User: How does this starting nanobody sit on its target, a YheE family protein from Bacillaceae?

Nanobody: EVQLVESGGGVVQPGGSLRLSCAASGFTFSYATMYWYRQAAGIERELIASINGNGGTNYVDSVKGRFTISRDNSENTMYLQMNSLRAEDTGLYYCAKQNFNLELGRYPGGDLDYWGQGTLVTVSS

Target: MLVHFQYKPLSVHGRKQKWSFSCYFEGRFVAGTYHYDGSILWQNAPHDINKQLQLEKSIHDLMLYHVYEAEQHI

Computed backbone of the complex, before any changes:
């Protein structure tokens, strides 16, 4: 259900890398800030609690694929 | 290390109130979405409420209007105010966050969430 995932590194102070992210979920634009420790600060989250939980898990998987795996020299 | 410690459970009569607390450490609490789950005997844990780092809340229908989730980021503590308690609210209440850290490359041990030990709520007539 998640489409058009985009992310950009943000400038950070020190070792605390952050990214902005966005995607469309069920036709709705959603966005937030992803922190290297896995915390997500939502700008606008889904209104359904179970959908929010599932979307967060999908975002973790995308960040793992696009950022962590790339940094591990794959 | 992530630690979540629930407190505030007890025995109350139907119609009563309790306030649960979740003390958190080992992560950036102010950014994390936090969750309350409950588990009655013989059934799976049920997600009941969430609160985002910006204070946005969600609830399942069975607790809307009776339960209020809140957080105090300066104290690294989340709360659940439970009013108009019913016998079906009896169970073990857990606070939780997702078990993921990008620096570690996902969660060790296979579980999707960090959980506290739980605090028991008993609503008896």
């Amino acid at each position: 259900m998640l489409v058009h995932f985009q992310y950009k590194p943000l400038s950070v102070h020190g070792r605390k890398q952050k990214w902005s992210f966005s995607c469309y979920f069920e036709g709705r634009f959603v966005a937030g800030t992803y922190h290297y420790d896995g915390s997500i600060l939502w700008q606008n989250a889904p209104h359904d609690i179970n959908k929010q939980l599932q979307l967060e898990k999908s975002i973790h998987d995308l960040m793992l694929y696009h950022v962590y795996e790339a940094e591990q020299h794959i | 290390e992530v630690q979540l410690v629930e407190s505030g459970g007890g025995v109350v009569q139907p119609g009563g109130s309790l306030r649960l607390s979740c003390a958190a450490s080992g992560f950036t609490f102010s950014y994390a979405t936090m969750y309350w789950y409950r588990q009655a005997a013989g059934i799976e844990r049920e997600l009941i409420a969430s609160i985002n780092g910006n204070g946005g809340t969600n609830y399942v229908d069975s607790v809307k209007g009776r339960f209020t989730i809140s957080r105090d980021n300066s104290e690294n503590t989340m709360y659940l105010q439970m009013n108009s308690l019913r016998a079906e609210d009896t169970g073990l209440y857990y606070c939780a966050k997702q078990n993921f850290n990008l620096e570690l490359g996902r969660y060790p041990g296979g579980d999707l969430d960090y959980w506290g030990q739980g605090t028991l709520v008993t609503v008896s007539s």

Reply: All structures and binding effects here come from computation, not measurement. Numbering runs sequentially along each chain.

In CDR1, Thr33 and Tyr35 hydrogen-bond to Glu56 on a target helix. Framework Leu47 and CDR2's Ser50 and Asn58 gather around target Ile49. In CDR3, Phe100 lies against target Tyr34, His60 and Leu64, while Leu102 reaches a hydrophobic patch that includes target Trp19, Met63 and Val67.

User: Would Thr33→Lys in the binder be a gain or a loss for binding?

Reply: A predicted loss. Threonine hydrogen-bonds to target Glu56. Lysine's charge might seem to suit that partner, but its length may not fit. The mutant has no reliable pose to check this against.

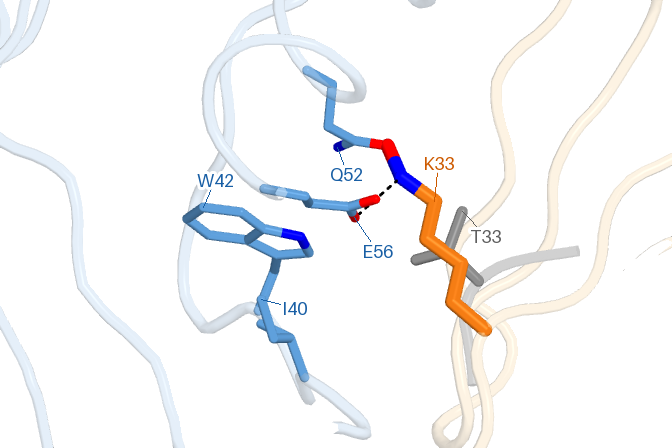
Thr33→Lys, with the old side chain gray, the new one orange, and target Ile40, Trp42, Gln52 and Glu56 blue. Dashes in these pictures mark polar contacts in a single prediction; the text counts only contacts that most of the models share.

User: Should Gln98→Arg with Asn101→Pro bind worse than the starting design?

Reply: Yes, it is predicted to. Gln98 hydrogen-bonds to target Glu56 and His60, and Asn101 rests against target Asp37. Where their replacements sit is uncertain, and neither change can be blamed alone.

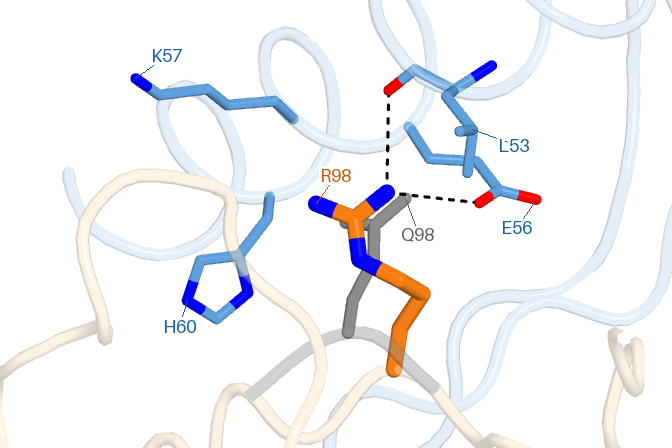
Gln98→Arg beside target Leu53, Glu56, Lys57 and His60.

User: Is Tyr35→Arg with Leu102→Pro likely to strengthen binding?

Reply: Yes, the predictions favor it, making this the best design so far. Arg35 replaces tyrosine's hydrogen bond to target Glu56 with a salt bridge. Pro102, which has no backbone NH, gives up leucine's backbone bond to target Tyr36 and leaves the hydrophobic patch for target Asp37, Gly38 and Tyr68. Binder Thr28, Thr33 and Asn52 also lose hydrogen bonds. The charge pair may outweigh these losses, but the credit cannot be divided between the changes.

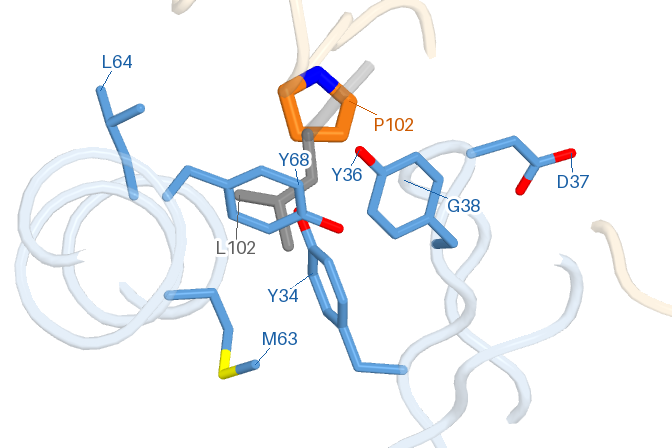
Leu102→Pro among target residues including Tyr36, Asp37, Gly38 and Tyr68.

User: Building on that design, is Arg35→Gly a gain or a loss?

Reply: A large predicted loss. Glycine has no side chain to pair with target Glu56, and the mutant cannot be placed with confidence. This suggests that the salt bridge is an anchor.

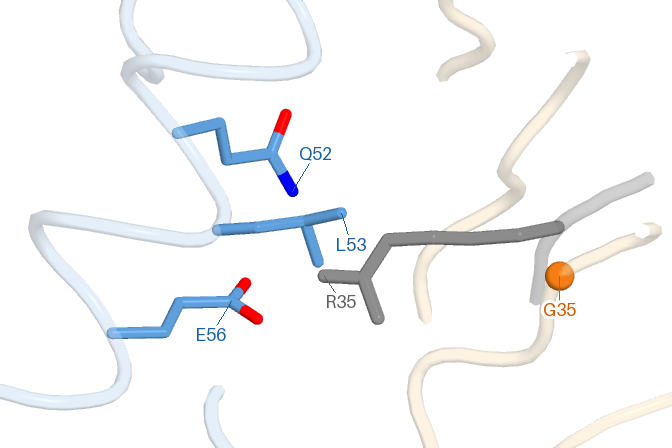
Arg35→Gly facing target Gln52, Leu53 and Glu56.

User: Should Thr33→Phe bind worse than the best design so far?

Reply: Yes, far worse by prediction. Thr33 now only brushes target Ile40, Trp42, Gln52 and Glu56. An aromatic ring may be too bulky for that space, though no dependable pose shows a clash.

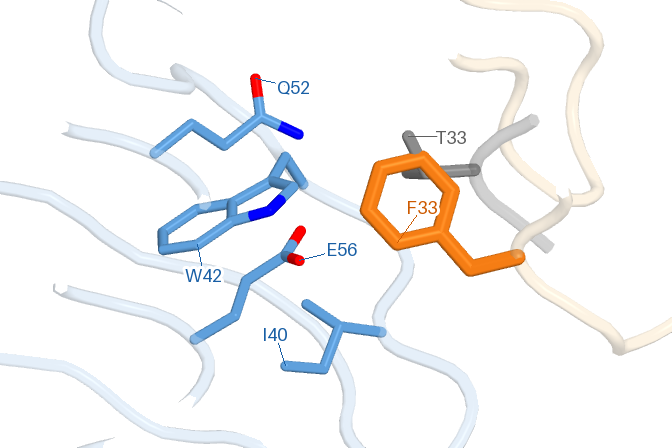
Thr33→Phe amid target Ile40, Trp42, Gln52 and Glu56.

User: Is Asn54→Tyr likely to tighten binding?

Reply: No, it is expected to weaken it greatly. This CDR2 asparagine grazes Leu41 and Trp42 on a target strand. Tyrosine's placement is unresolved, so it is only an inference that the loop needs something small and polar.

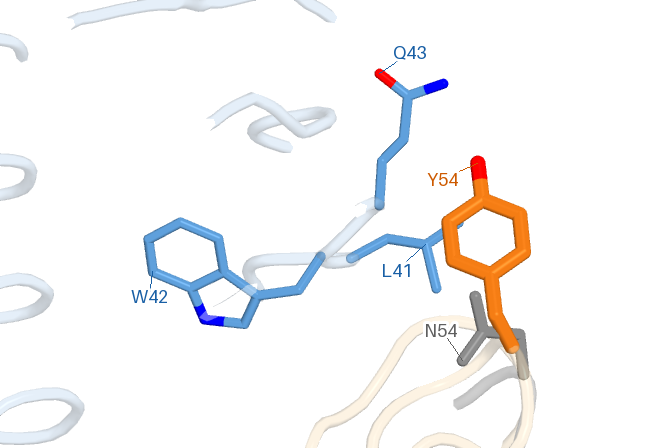
Asn54→Tyr alongside target Leu41, Trp42 and Gln43.

User: Would Asn58→Phe with Pro102→Val be a gain or a loss?

Reply: A large computed loss. Asn58 hydrogen-bonds to the target backbone at Pro46 and His47, which a phenyl ring cannot do, and Pro102 nestles against target Asp37, Gly38 and Tyr68. No trustworthy pose emerges, and either change could be responsible.

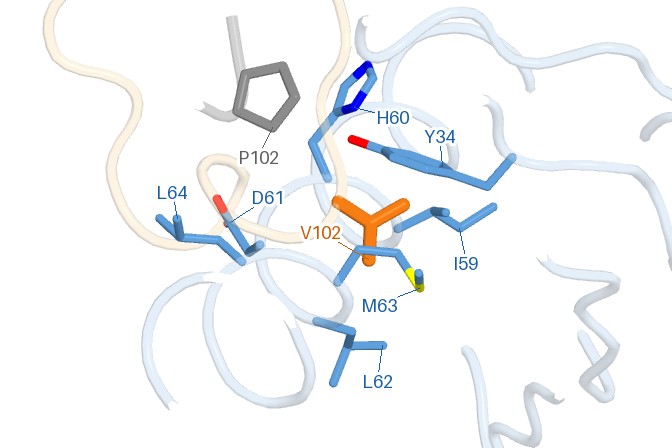
Pro102→Val, laid onto the earlier design's pose, near target Tyr34, His60, Met63 and Leu64.

User: Should Phe100→Tyr bind less well than the best design so far?

Reply: Yes, its predicted binding is weaker. Phe100 presses against target His60 and Leu64. The added hydroxyl may be costly to bury there, but the new contacts are too uncertain to tell.

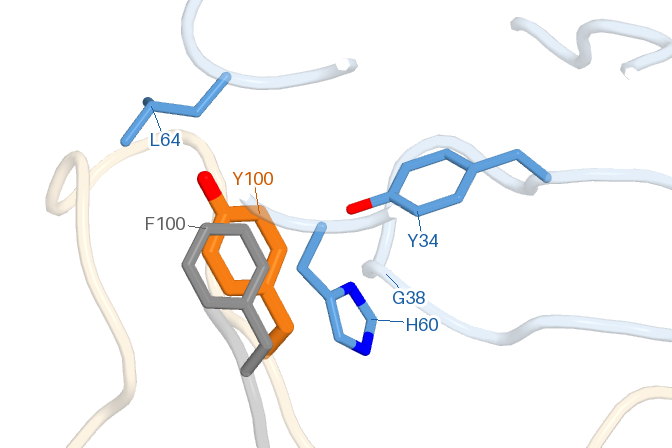
Phe100→Tyr with target Tyr34, Gly38, His60 and Leu64.

User: Is Ser50→Gly likely to strengthen binding?

Reply: Yes, it is predicted to, and the change is carried forward. Serine leans on target Ile49, which glycine hardly reaches, but binder Asn52 regains its hydrogen bond to target Gln52. Removing the side chain may let CDR2 settle more favorably.

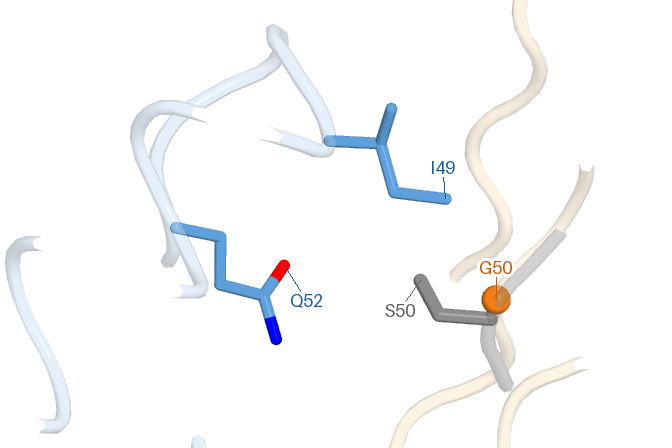
Ser50→Gly next to target Ile49 and Gln52.

User: Is Gln98→Leu a gain or a loss?

Reply: A large loss in predicted binding. Gln98 at this stage hydrogen-bonds to the backbone of target Ile40. Leucine cannot, and lies against target Leu53 and Lys57, while binder Leu112 loses contact with both. Binder Arg35 picks up target Leu53, and binder Phe100 trades target Leu64 for Gly38. The new packing apparently cannot replace a polar link.

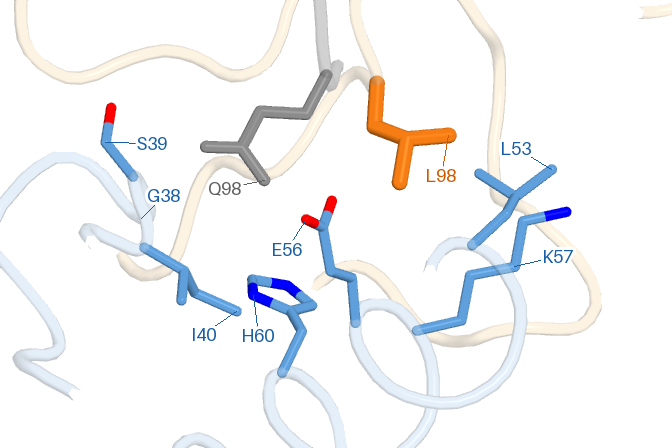
Gln98→Leu among target residues including Ile40, Leu53, Lys57 and His60.

User: Should Asn58→Val bind worse than the best design so far?

Reply: Yes, it is computed to bind far worse. Valine keeps the contact with target Ile49 but loses asparagine's hydrogen bonds to target Gln52 and the His47 backbone. Binder Thr33 gains a bond to the backbone of target Ile40, which seems poor compensation for the missing amide.

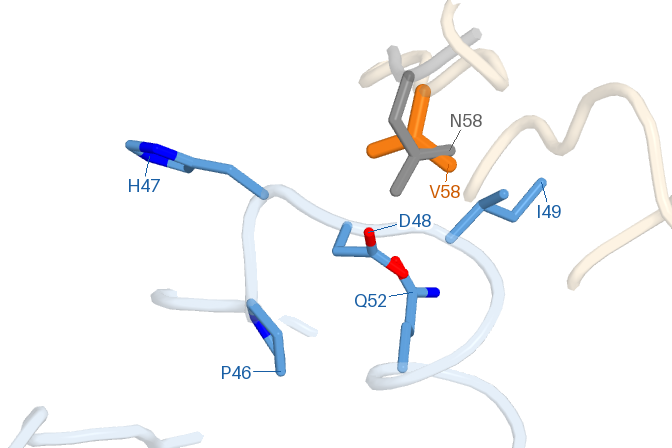
Asn58→Val beside target Pro46, His47, Asp48, Ile49 and Gln52.

User: Is Gly105→Ala likely to improve binding?

Reply: No, modelled binding weakens. Alanine packs against target Leu64, which glycine only skims, and binder Arg35 gains contact with target Leu53. However, binder Pro102 comes away from target Asp37 and Gly38, and binder Leu112 from target Leu53. The methyl group may distort CDR3.

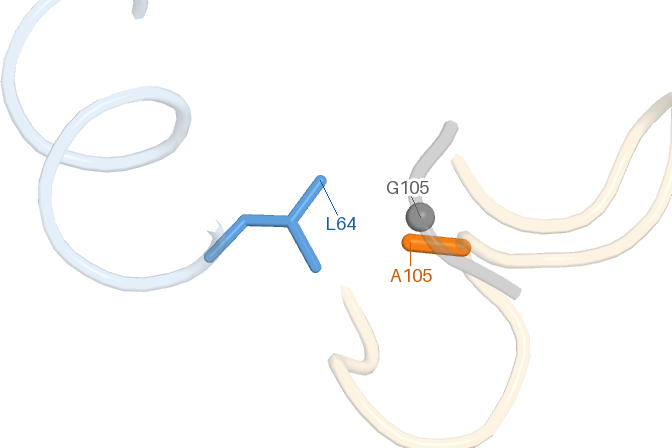
Gly105→Ala near target Leu64.

User: Would Asp113→Phe be a gain or a loss?

Reply: A predicted gain, so it joins the best design so far. Aspartate scarcely meets target Leu53, whereas phenylalanine packs against it. A nonpolar ring plausibly suits that leucine better than a carboxylate does, even though binder Leu112 loses target Leu53 and Lys57, and binder Phe100 loses target Leu64.

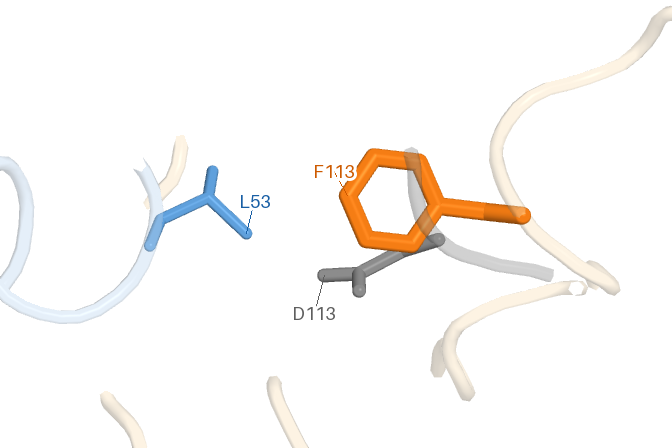
Asp113→Phe next to target Leu53.

User: Should Thr33→Ala bind worse than that design?

Reply: Yes, the prediction is far worse. Both side chains lightly touch target Ile40, Gln52 and Glu56, and only a faint contact with target Trp42 disappears. The contacts do not explain so large a drop.

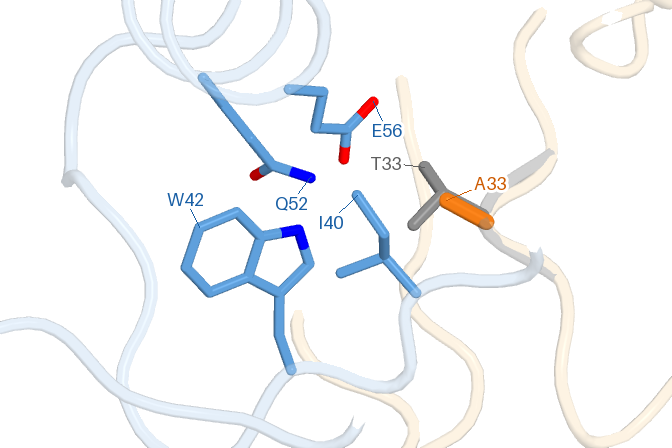
Thr33→Ala with target Ile40, Trp42, Gln52 and Glu56.

User: Is Tyr59→Arg likely to strengthen binding?

Reply: No, it is expected to weaken it. Tyrosine just reaches target Ile49, and arginine makes no lasting contact. Binder Leu112 regains target Lys57, but binder Asn58 loses its hydrogen bond to target Gln52, so Tyr59 may help position its neighbor.

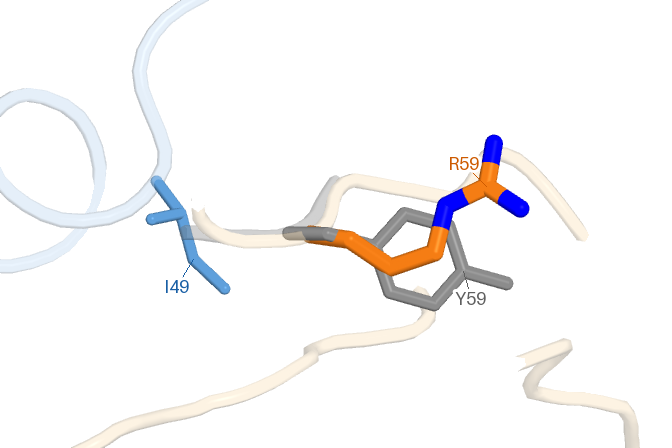
Tyr59→Arg near target Ile49.

User: Is Pro102→Ile a gain or a loss?

Reply: A computed loss. Isoleucine swaps proline's contacts with target Asp37, Gly38 and Tyr68 for target Tyr36, Met63, Leu64 and Val67, and binder Gln98 gains packing against target His60. Proline's hold on the loop's shape may matter more than reaching the hydrophobic patch.

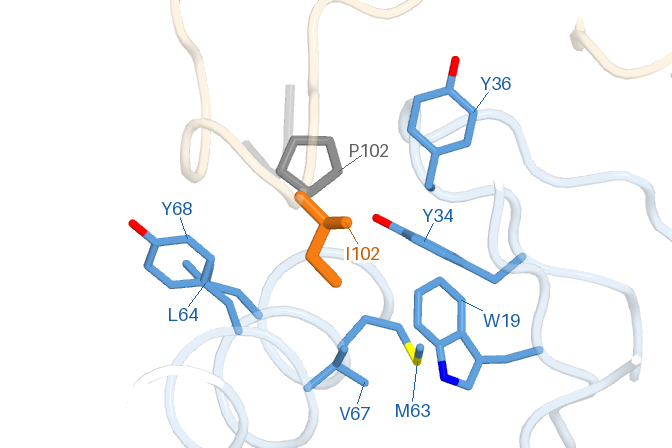
Pro102→Ile among target residues including Tyr36, Met63, Leu64, Val67 and Tyr68.

User: Should Asn52→Leu bind worse than the best design so far?

Reply: Yes, much worse in the predictions. Leucine still rests on target Trp42 but cannot keep asparagine's hydrogen bond to target Gln52. Binder Asn58 also loses its bond to that glutamine, while gaining one to the backbone of target His47. Leaving the glutamine without these partners probably accounts for the cost.

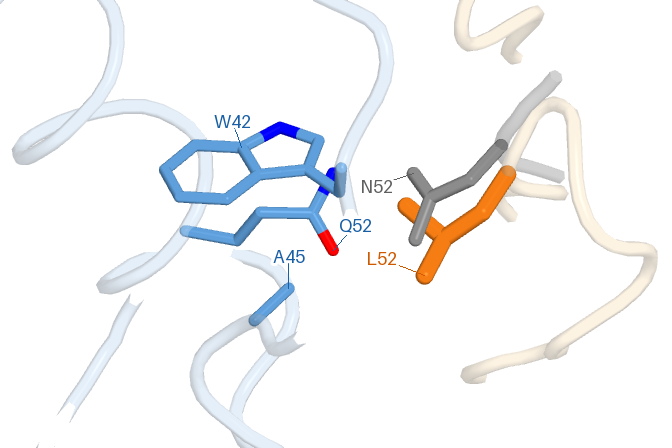
Asn52→Leu beside target Trp42, Ala45 and Gln52.

User: Is Gly109→Asp with Asp111→Glu likely to strengthen binding?

Reply: No, it is predicted to be about neutral, and the changes are not kept. Neither CDR3 position holds a consistent contact with the target before or after.

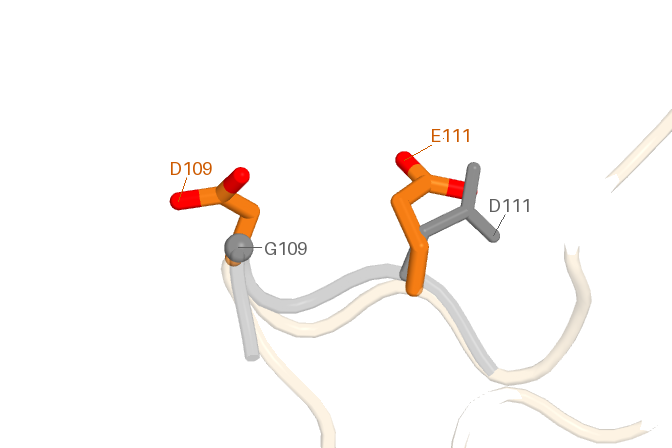
Gly109→Asp and Asp111→Glu, with no target residue close enough to draw.

User: Which design comes out best overall?

Reply: The one carrying Tyr35→Arg, Ser50→Gly, Leu102→Pro and Asp113→Phe. It is predicted to bind far better than the start, with moderate confidence in the modelled interface.

Its sequence: EVQLVESGGGVVQPGGSLRLSCAASGFTFSYATMRWYRQAAGIERELIAGINGNGGTNYVDSVKGRFTISRDNSENTMYLQMNSLRAEDTGLYYCAKQNFNPELGRYPGGDLFYWGQGTLVTVSS

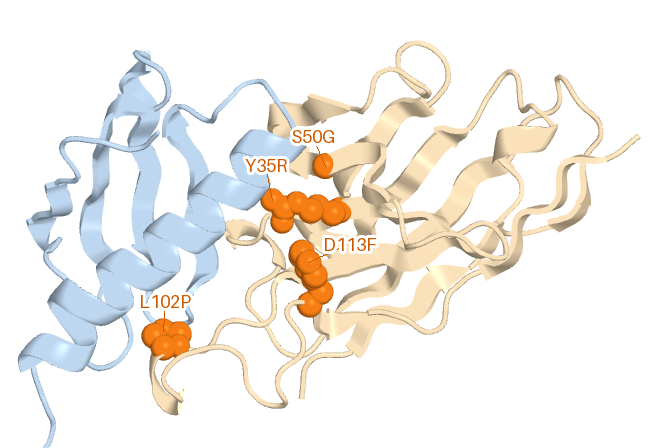
The whole final complex, with the target pale blue, the binder pale orange and side chains that differ from the start as orange spheres.

User: What does this target want from a binder?

Reply: The predictions favor matched partners for the polar residues on its helical face: Arg35 for target Glu56, Asn52 and Asn58 for target Gln52, and Gln98 for target His60. Nonpolar side chains flank these, with Leu47 on target Ile49, Phe113 on target Leu53 and Phe100 on target His60. Binder Glu103 adds a salt bridge to target Arg15, though no mutant tests it.

They also favor compact binder residues where fit seems to matter: glycine at 50 and 105, proline at 102, asparagine at 54, and threonine at 33 over lysine, phenylalanine or alanine. They argue against removing Arg35, replacing Tyr59 with arginine, adding a hydroxyl to Phe100, or trading the amides at binder positions 52, 58 and 98 for hydrophobic side chains, even when packing is kept or added.